A methionine sits at the end of a strand in the target, a DUF4440 domain-containing protein from Myxococcaceae, where side chains from two helices of an 84-residue minibinder converge on it.

Target sequence: MRNPRSVEDVQALLSLEQAIVRAIHARDTQSLKNFMAEDFVLRGAGAEESDRAAFLTAISTLEADILSLETQNVRAHVFGETGILTGTQLARVRMADGTIINDISEFADVCQRRDGRWWVVLAHSITIPEPAPSPPA

Starting binder sequence: MTRRERLLRRIIFLAGYSPEMREAARRLRRLADRMGLAELRREVRRLVRKALRGPPPPLRFEFGMRRELERQERELEREEREER

This is the structural model for those sequences.
């Protein structure tokens, strides 16, 4: 009897991802505490994992300008009380030395419904090479 | 831009790379005026390699900063060979 709720859950998960992206762009760690679970785990390339406190500190102390941050092709998959968001993130960042980085990342966010709402419990991502330039006209 | 100016900018990049690298980068920046070019390059390279041996910043996406630091390390290595 969970099929009618699946549409509702997909919408909630997609909204959560958008709220997370906006909060990261604004460095709004108070909002991020309402989205990432207390037991949140962050994994990038390699085996190292970080907790929520490390993630929030890195956001709040980042010495760079996030010039733009957006996501593409975001999909939500619901498996009962677990939801998985996948997508592509595009970021343009200016470092303190003036270096401009154009970053493209593929990500997966694992979410759990707890007490009637969705929480991100694990995030995994990897930076990918920038696509080749479009063909000229 | 001079070779020394480029090295000073790399130190600034390191200070922004992660909280762990910030203190080391700032210390090197304070000492840089008393160093010759070759010594400064070796110290900048040492810190870049130290950062690359550690974990990337825990920013979900790290915004490609590790890839950029890898590129900078390759440039430093090339410059050191050319210097003899």
């Amino acid at each position: 009897m969970r099929n009618p709720r699946s549409v509702e859950d997909v919408q909630a998960l997609l909204s959560l991802e958008q709220a997370i992206v906006r909060a990261i762009h604004a460095r709004d760690t108070q909002s991020l505490k309402n989205f990432m679970a207390e037991d949140f785990v962050l994994r990038g390339a390699g085996a190292e994992e970080s907790d929520r406190a490390a993630f929030l500190t890195a956001i709040s102390t980042l010495e760079a300008d996030i010039l733009s941050l957006e996501t593409q092709n975001v999909r939500a998959h619901v498996f009962g009380e677990t939801g998985i968001l996948t997508g592509t993130q595009l970021a343009r960042v200016r470092m303190a030395d003036g270096t401009i980085i154009n970053d493209i990342s593929e990500f997966a966010d694992v979410c759990q419904r707890r007490d009637g709402r969705w929480w991100v419990v694990l995030a995994h991502s990897i930076t990918i090479p920038e696509p080749a330039p479009s063909p000229p006209a | 831009m001079t070779r020394r100016e480029r090295l000073l900018r790399r130190i600034i990049f390191l200070a922004g790379y992660s909280p762990e690298m910030r203190e080391a980068a700032r210390r090197l920046r304070r000492l840089a005026d008393r160093m010759g070019l070759a010594e400064l390059r070796r110290e900048v390279r040492r810190l870049v390699r130290k950062a690359l041996r550690g974990p990337p910043p825990p920013l979900r996406f790290e915004f490609g900063m590790r890839r950029e630091l890898e590129r900078q390390e390759r440039e430093l290595e090339r410059e050191e060979r050319e210097e003899r």

That methionine is target M95. In the starting design, binder helix 1 lies against it and the adjoining turn, helix 2 offers arginines to target E63, and a loop leading into helix 4 crosses the target's sheet. All structures and binding outcomes here are predicted by computation, and none has been measured. Mutations are always in the binder, and each variant is built from and compared with the reference, the best design up to that point.

## Variant 1: F13L

Binder F13, in helix 1, rests on target M95, D97, T99 and I101. With leucine in its place, the variant underperforms in silico, and the starting design remains the reference. No reliable binding pose emerges, but leucine plausibly covers this patch less well than an aromatic ring.

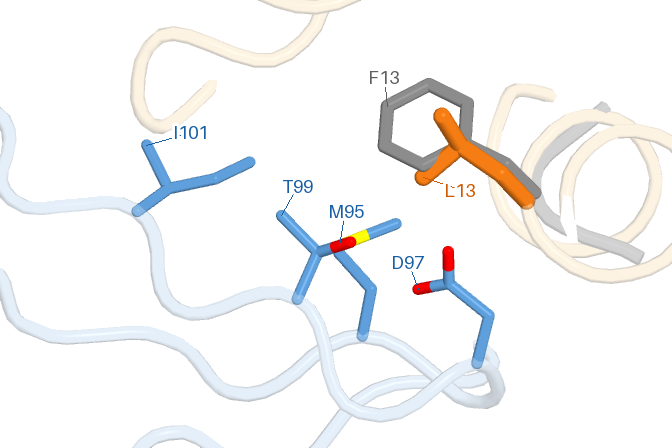
F13L beside target M95, D97, T99 and I101, with the old side chain in gray, the new one in orange and target residues in blue. Here and below, any dashes link polar atoms that lie close in one sampled model; the text goes by what most predictions agree on, which may be fewer bonds.

## Variant 2: F13L, Y17H, R60H

F13L now comes with mutations at Y17, which grazes target M95, and at loop residue R60. That arginine forms salt bridges with target E17 and D109, touches L42 and A123, and hydrogen-bonds through its backbone to S125. The predicted effect is negative, and the binder cannot be placed with confidence. Histidine, short and mostly neutral, is unlikely to keep the salt bridges, though its share of the loss is unknown.

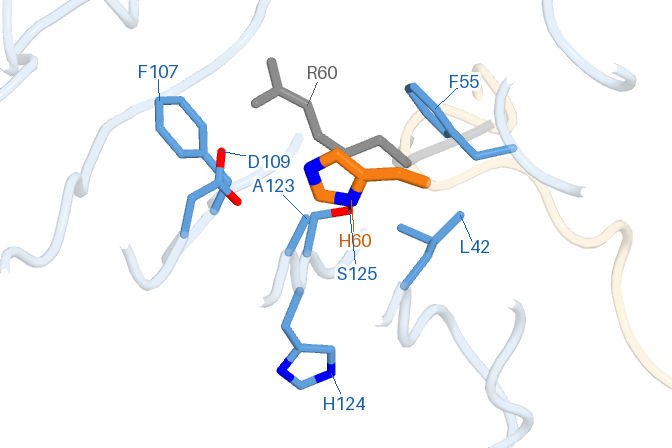
R60H among target residues including L42, D109, A123 and S125.

## Variant 3: F13Y, G16A, F61W

F13 covers the target's M95 patch, G16 just reaches target E63 and M95, and loop residue F61 lies on target Q89, S105, F107 and S125. This variant outperforms the starting design in silico and becomes the reference, carrying all three mutations forward.

Y13 and W61 keep their predecessors' partners, and A16 settles against target E63, while binder F63 loses touch with target L62. Larger aromatics and an added methyl group may fill the interface better, but no single mutation can take the credit.

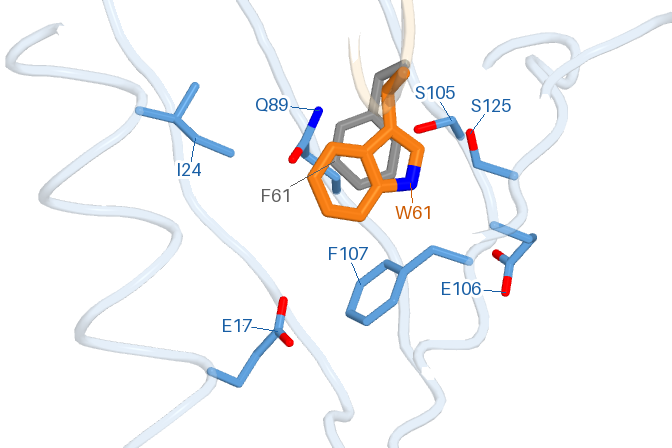
F61W with target residues including I24, Q89, S105, F107 and S125.

## Variant 4: P55M, E68H, Q72N

Loop residue P55 contacts target E48. In helix 4, E68 leans on target T99, which Q72 only brushes. The predicted effect is strongly negative, with no dependable pose. Losing proline may loosen the loop, or the helix 4 mutations may disturb the fit at target T99.

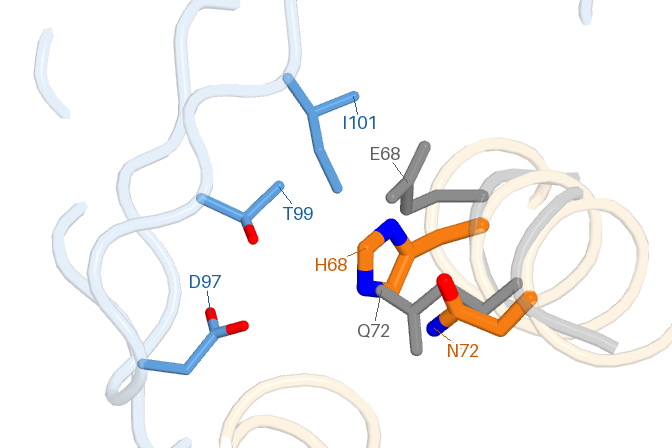
E68H and Q72N near target D97, T99 and I101, with the variant laid onto the earlier design's pose.

## Variant 5: R26A

R26, in helix 2, makes a salt bridge with target E63. Trimming it to alanine leaves the prediction essentially unchanged, and the reference keeps R26. A26 has no persistent target contact, and packing also lapses between binder R22 and target E63 and between binder W61 and target S105. The bridge appears dispensable, perhaps because R22 supplies another positive charge nearby.

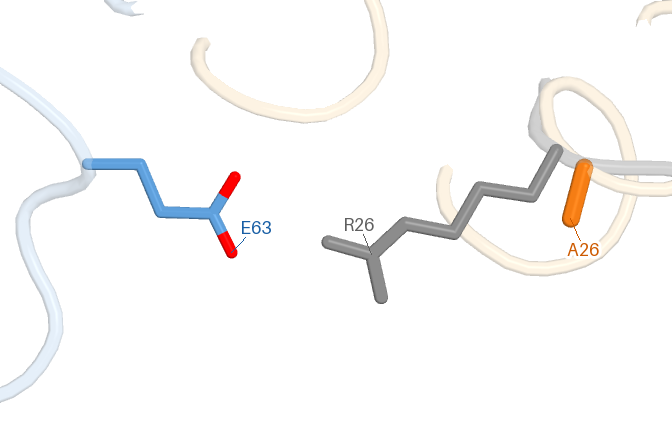
R26A opposite target E63.

## Variant 6: R9Q, I12M, E62D

In helix 1, R9 touches target D97 and hydrogen-bonds to its backbone, while I12 sits against target A96 and D97. E62, in helix 4, skims target T127. The combination underperforms in silico. Q9 and M12 both touch target D97, but the hydrogen bond and the A96 contact are gone, and binder D62 stays marginal. A looser hold on the target's turn is a reasonable explanation.

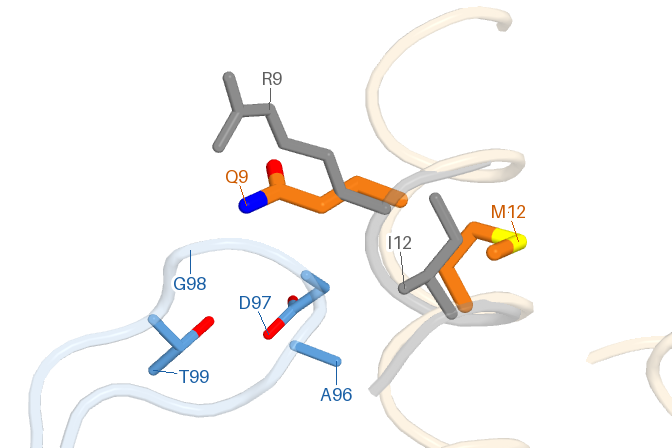
R9Q and I12M at target A96, D97, G98 and T99.

## Variant 7: R9Y, R22Y, L59A

R9 bonds to the backbone of target D97, R22 pairs with target E63, and loop residue L59 nestles against A58 and I59 on a target helix. The variant underperforms by a wide margin in silico and yields no trustworthy pose. Giving up two arginines and a hydrophobic side chain probably weakens several parts of the interface together.

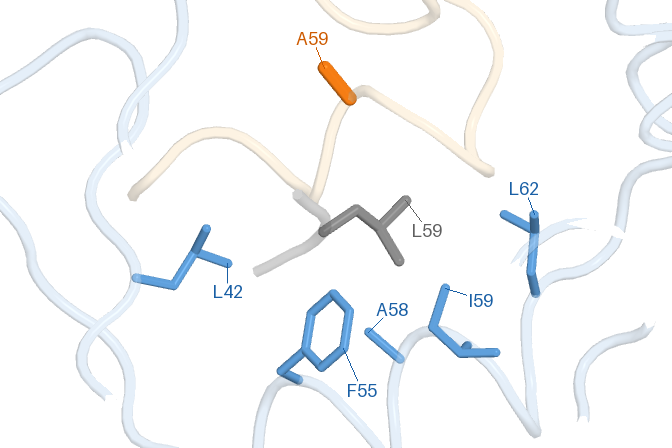
L59A near target F55, A58, I59 and L62, with the variant laid onto the earlier design's pose.

## Variant 8: R10L, R45A, W61F

R10 in helix 1 and R45 in helix 3 have no lasting contact with the target, whereas W61 lies on target Q89, S105, F107 and S125. Together these mutations have a large negative predicted effect, and the pose is uncertain. The smaller ring is a natural suspect, but the starting design docks with F61, so the arginines may also matter through charge or helix stability.

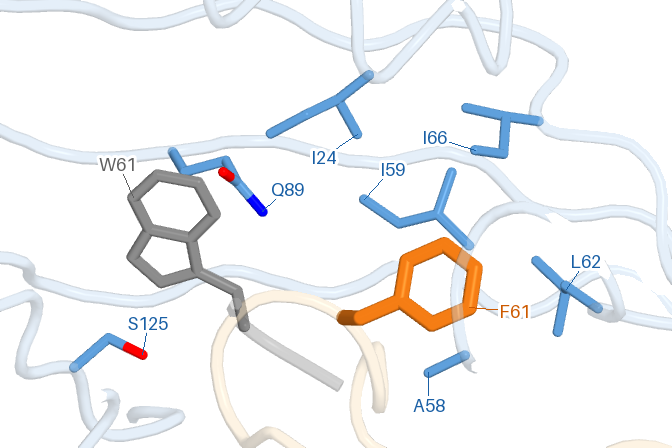
W61F among target residues including I24, L62, I66, Q89 and S125.

## Variant 9: E62I

Binder E62, near the start of helix 4, makes only glancing contact with target T127. Isoleucine here underperforms severely in silico, leaving no credible pose. So slight a contact does not explain the loss. A branched hydrophobic residue may be a poor fit where the loop becomes a helix.

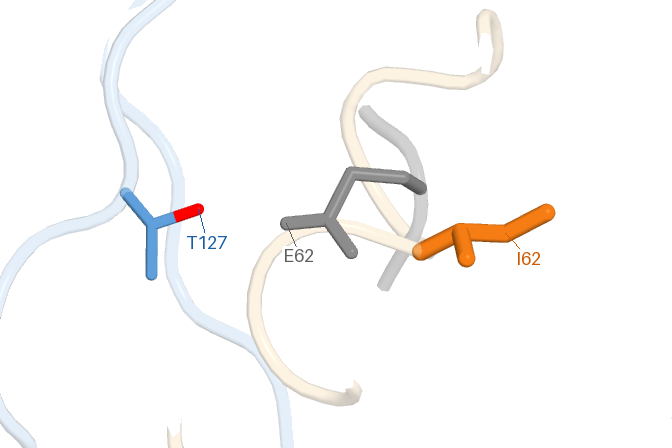
E62I next to target T127.

## Variant 10: E62L

The same glutamate beside target T127 becomes leucine, which suits helices better than isoleucine does. The predicted effect is again strongly negative, and placement is unreliable. Taken together, the two variants suggest that lost polarity matters more than branching.

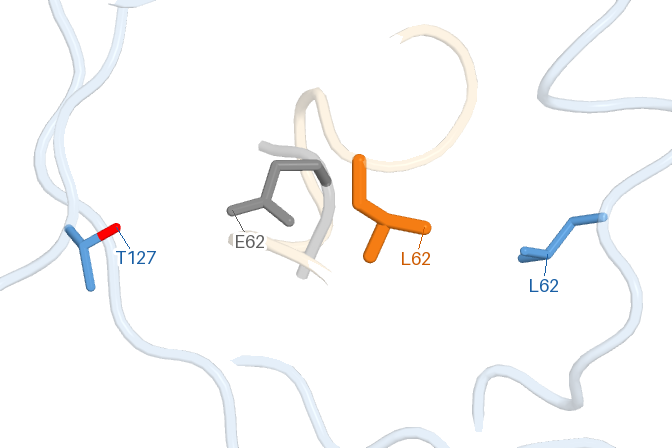
Binder mutation E62L with the target's L62 and T127.

## Variant 11: Y13V

Y13 spreads across target M95, D97, T99 and I101. Swapping it for valine gives a variant that falls far short of the reference in silico. There is no firm pose to inspect, but the result agrees with F13L: a smaller aliphatic side chain probably cannot span this patch.

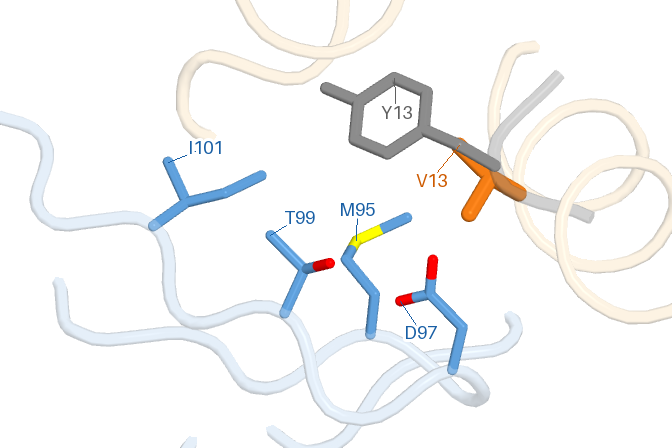
Y13V facing target M95, D97, T99 and I101.

## Variant 12: F63H

Binder F63, in helix 4, occupies a hydrophobic patch formed by target I66, A91 and V93. With histidine there, the variant outperforms the reference by a wide margin in silico and replaces it, so F63H is carried forward.

H63 takes up a different site, touching target A45 and T127 and hydrogen-bonding to T127. Binder R60 gives up its salt bridge to target E17 and its contact with A123, gains Q89 and S105, and bonds to S125 through its side chain instead of its backbone. In this design's model, binder W61 covers the patch that F63 held. The likely reason for the gain is a better overall seating, with tryptophan on the hydrophobic surface and histidine beside a polar partner.

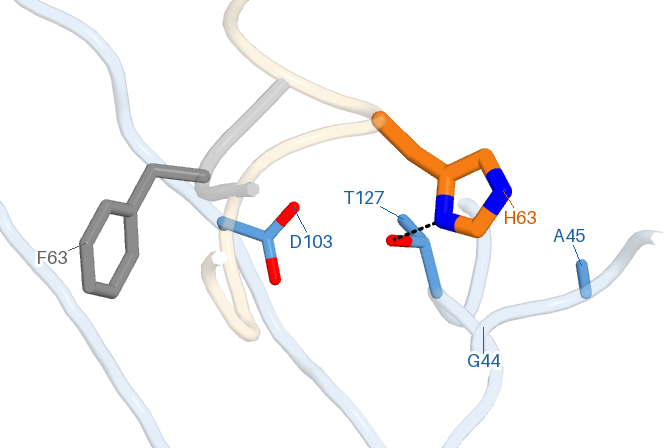
F63H with target G44, A45, D103 and T127, with the old binder laid onto the new pose.

## Variant 13: Y13N

In the new reference, Y13 contacts target M95, D97 and T99. The predicted effect of asparagine is strongly negative. N13 touches target M95 and A96 and hydrogen-bonds to D97 and the A96 backbone, and binder R9 also gains contacts on that turn. However, binder I12 loses target D97, and binder R22 loses its packing and salt bridge with target E63. The added hydrogen bonds apparently cannot make up for the ring and these lost contacts.

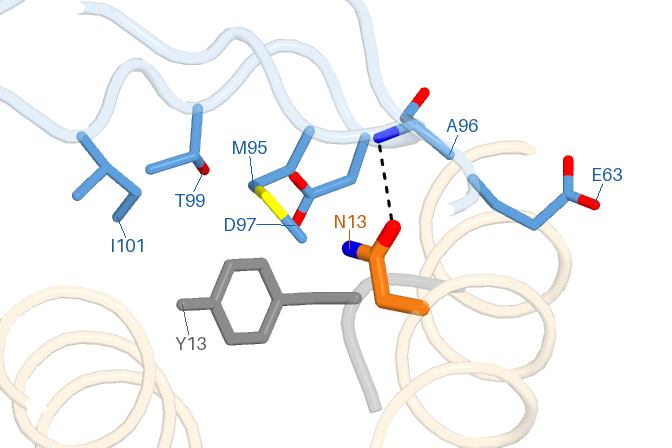
Y13N among target E63, M95, A96, D97, T99 and I101.

## Variant 14: Y17H

Y17, in helix 1, only grazes target M95. Changed to histidine on its own, it gives a variant that underperforms badly in silico. H17 makes no stable target contact, binder R22 stops packing against target E63, and binder W61 picks up target L62. These modest shifts hardly account for the size of the loss. Tyrosine may help hold the binder's own helices in position.

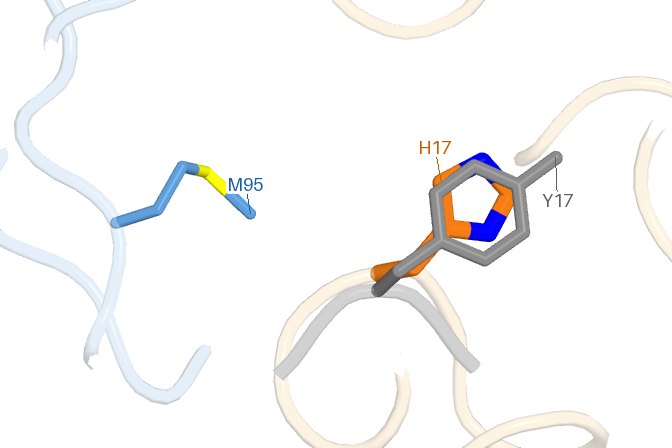
Y17H near target M95.

## Variant 15: E62K

Binder E62 now lies at the fringe of target G44 and A45. Reversing its charge has an approximately neutral predicted effect, and the reference keeps glutamate. K62 just brushes target G44. The position seems to need polarity more than a particular charge, although the isoleucine and leucine results come from an earlier reference.

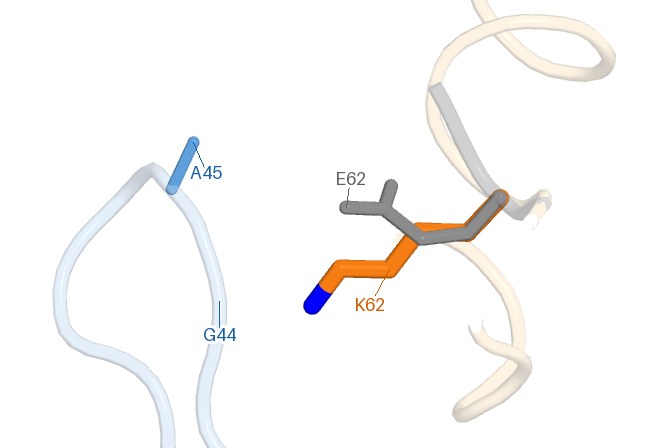
E62K beside target G44 and A45.

## Variant 16: Y13F, L59M, H63F

Y13 covers target M95, D97 and T99, L59 meets target A58 and I59, and H63 touches target A45 and bonds to T127. The predicted effect is negative and large.

F13 keeps the tyrosine's partners and adds target I101. F63 returns to target L62, I66, A91 and V93, and M59 moves to target G44. Binder R60 regains target E17 but loses its hydrogen bond to S125. This resembles the earlier seating and points to H63F, though the other mutations may contribute.

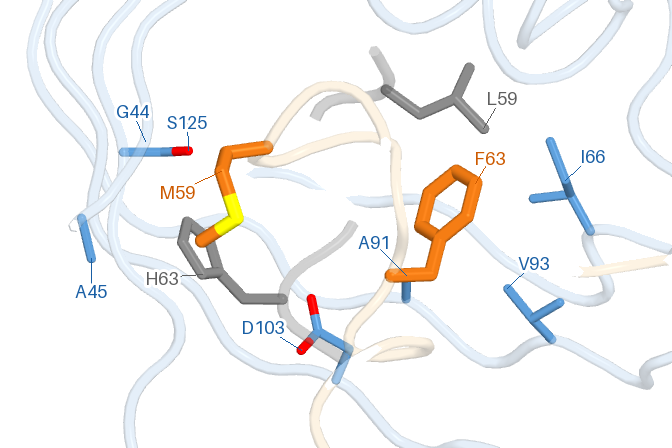
H63F and L59M near target G44, A45, I66, A91 and V93, with the old binder laid onto the new pose.

## Variant 17: A16R, R22K, L59Y

A16 and R22 both touch target E63, with R22 forming a salt bridge, and L59 rests on target A58 and I59. In silico, this variant underperforms heavily. R16 takes over the bridge and reaches target A96, while K22 has no consistent partner. Y59 trades target I59 for L62, binder P58 loses target A54, and binder R60 leaves target S105 and F107 for new contacts with I24 and Q89. The bulky tyrosine may displace the loop, but its effect is not isolated.

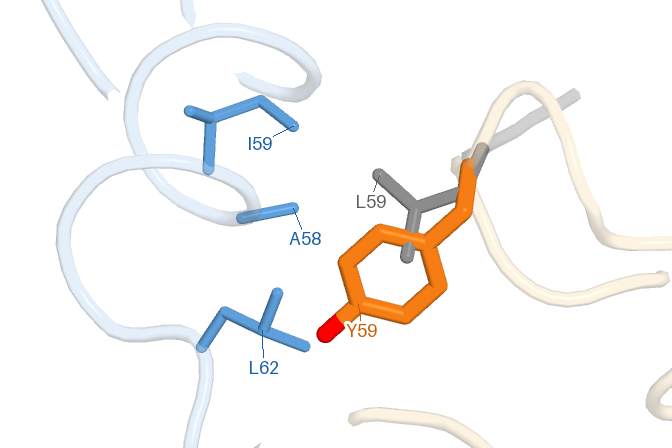
L59Y against target A58, I59 and L62.

## Variant 18: R9M, Y17W, E68Q

R9 hydrogen-bonds to the backbone of target D97, Y17 skims target M95, and E68 lies on target T99 and I101. The predicted effect is negative. M9 touches target D97 without the hydrogen bond, W17 has no regular target contact, and Q68 keeps only target T99. Binder A16 and R22 no longer pack against target E63, and binder P56 replaces P55 at target E48. Several small losses probably add up.

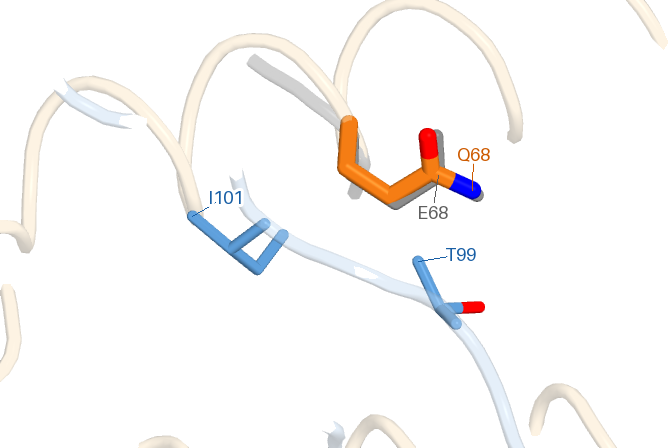
E68Q beside target T99 and I101.

## The resulting design

The best design is variant 12, which carries F13Y, G16A, F61W and F63H. It far outperforms the starting design in silico, and its interface is predicted with confidence.

Final binder sequence: MTRRERLLRRIIYLAAYSPEMREAARRLRRLADRMGLAELRREVRRLVRKALRGPPPPLRWEHGMRRELERQERELEREEREER

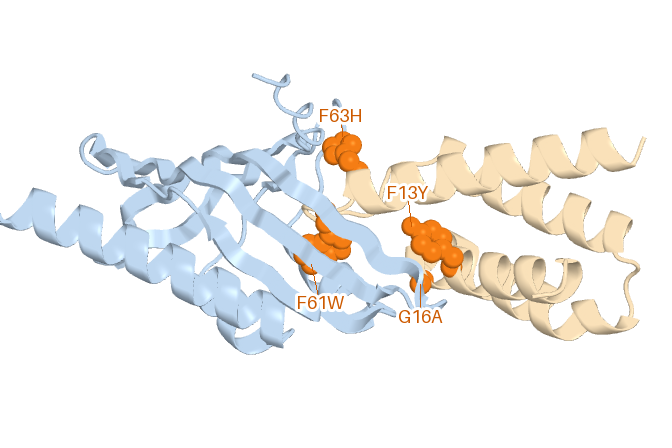
The whole final complex, with the target in pale blue, the binder in pale orange and the side chains that differ from the start as orange spheres.

## What this target wants

The predictions favor a binder whose loop and helix 4 fit closely across the target's sheet. Binder W61 supplies a large aromatic for target I24, I66, L69, A91 and V93. Binder R60 lies along target Q89, S105 and F107, forming a salt bridge with D109 and a hydrogen bond with S125. Binder H63 offers a polar ring to target T127, the only gain traced to a single mutation. Binder P58 and L59 give nonpolar cover to the target helix around A58, and binder M65 and E68 meet target I101. Support for these residues, apart from H63, comes from modelled contacts and, for some, combined mutations.

On helix 1, the predictions favor an aromatic at position 13 over target M95, tyrosine at 17, and, less certainly, R9 and I12 against the turn at target D97. Target E63 is met by binder A16 and R22, with R26 apparently optional. The changes to avoid are smaller nonaromatic residues at binder position 13, histidine at 17, aliphatic residues at 62 and a return to phenylalanine at 63. Positions 17 and 62 deserve particular care, since they scarcely touch the target yet can strongly affect predicted binding.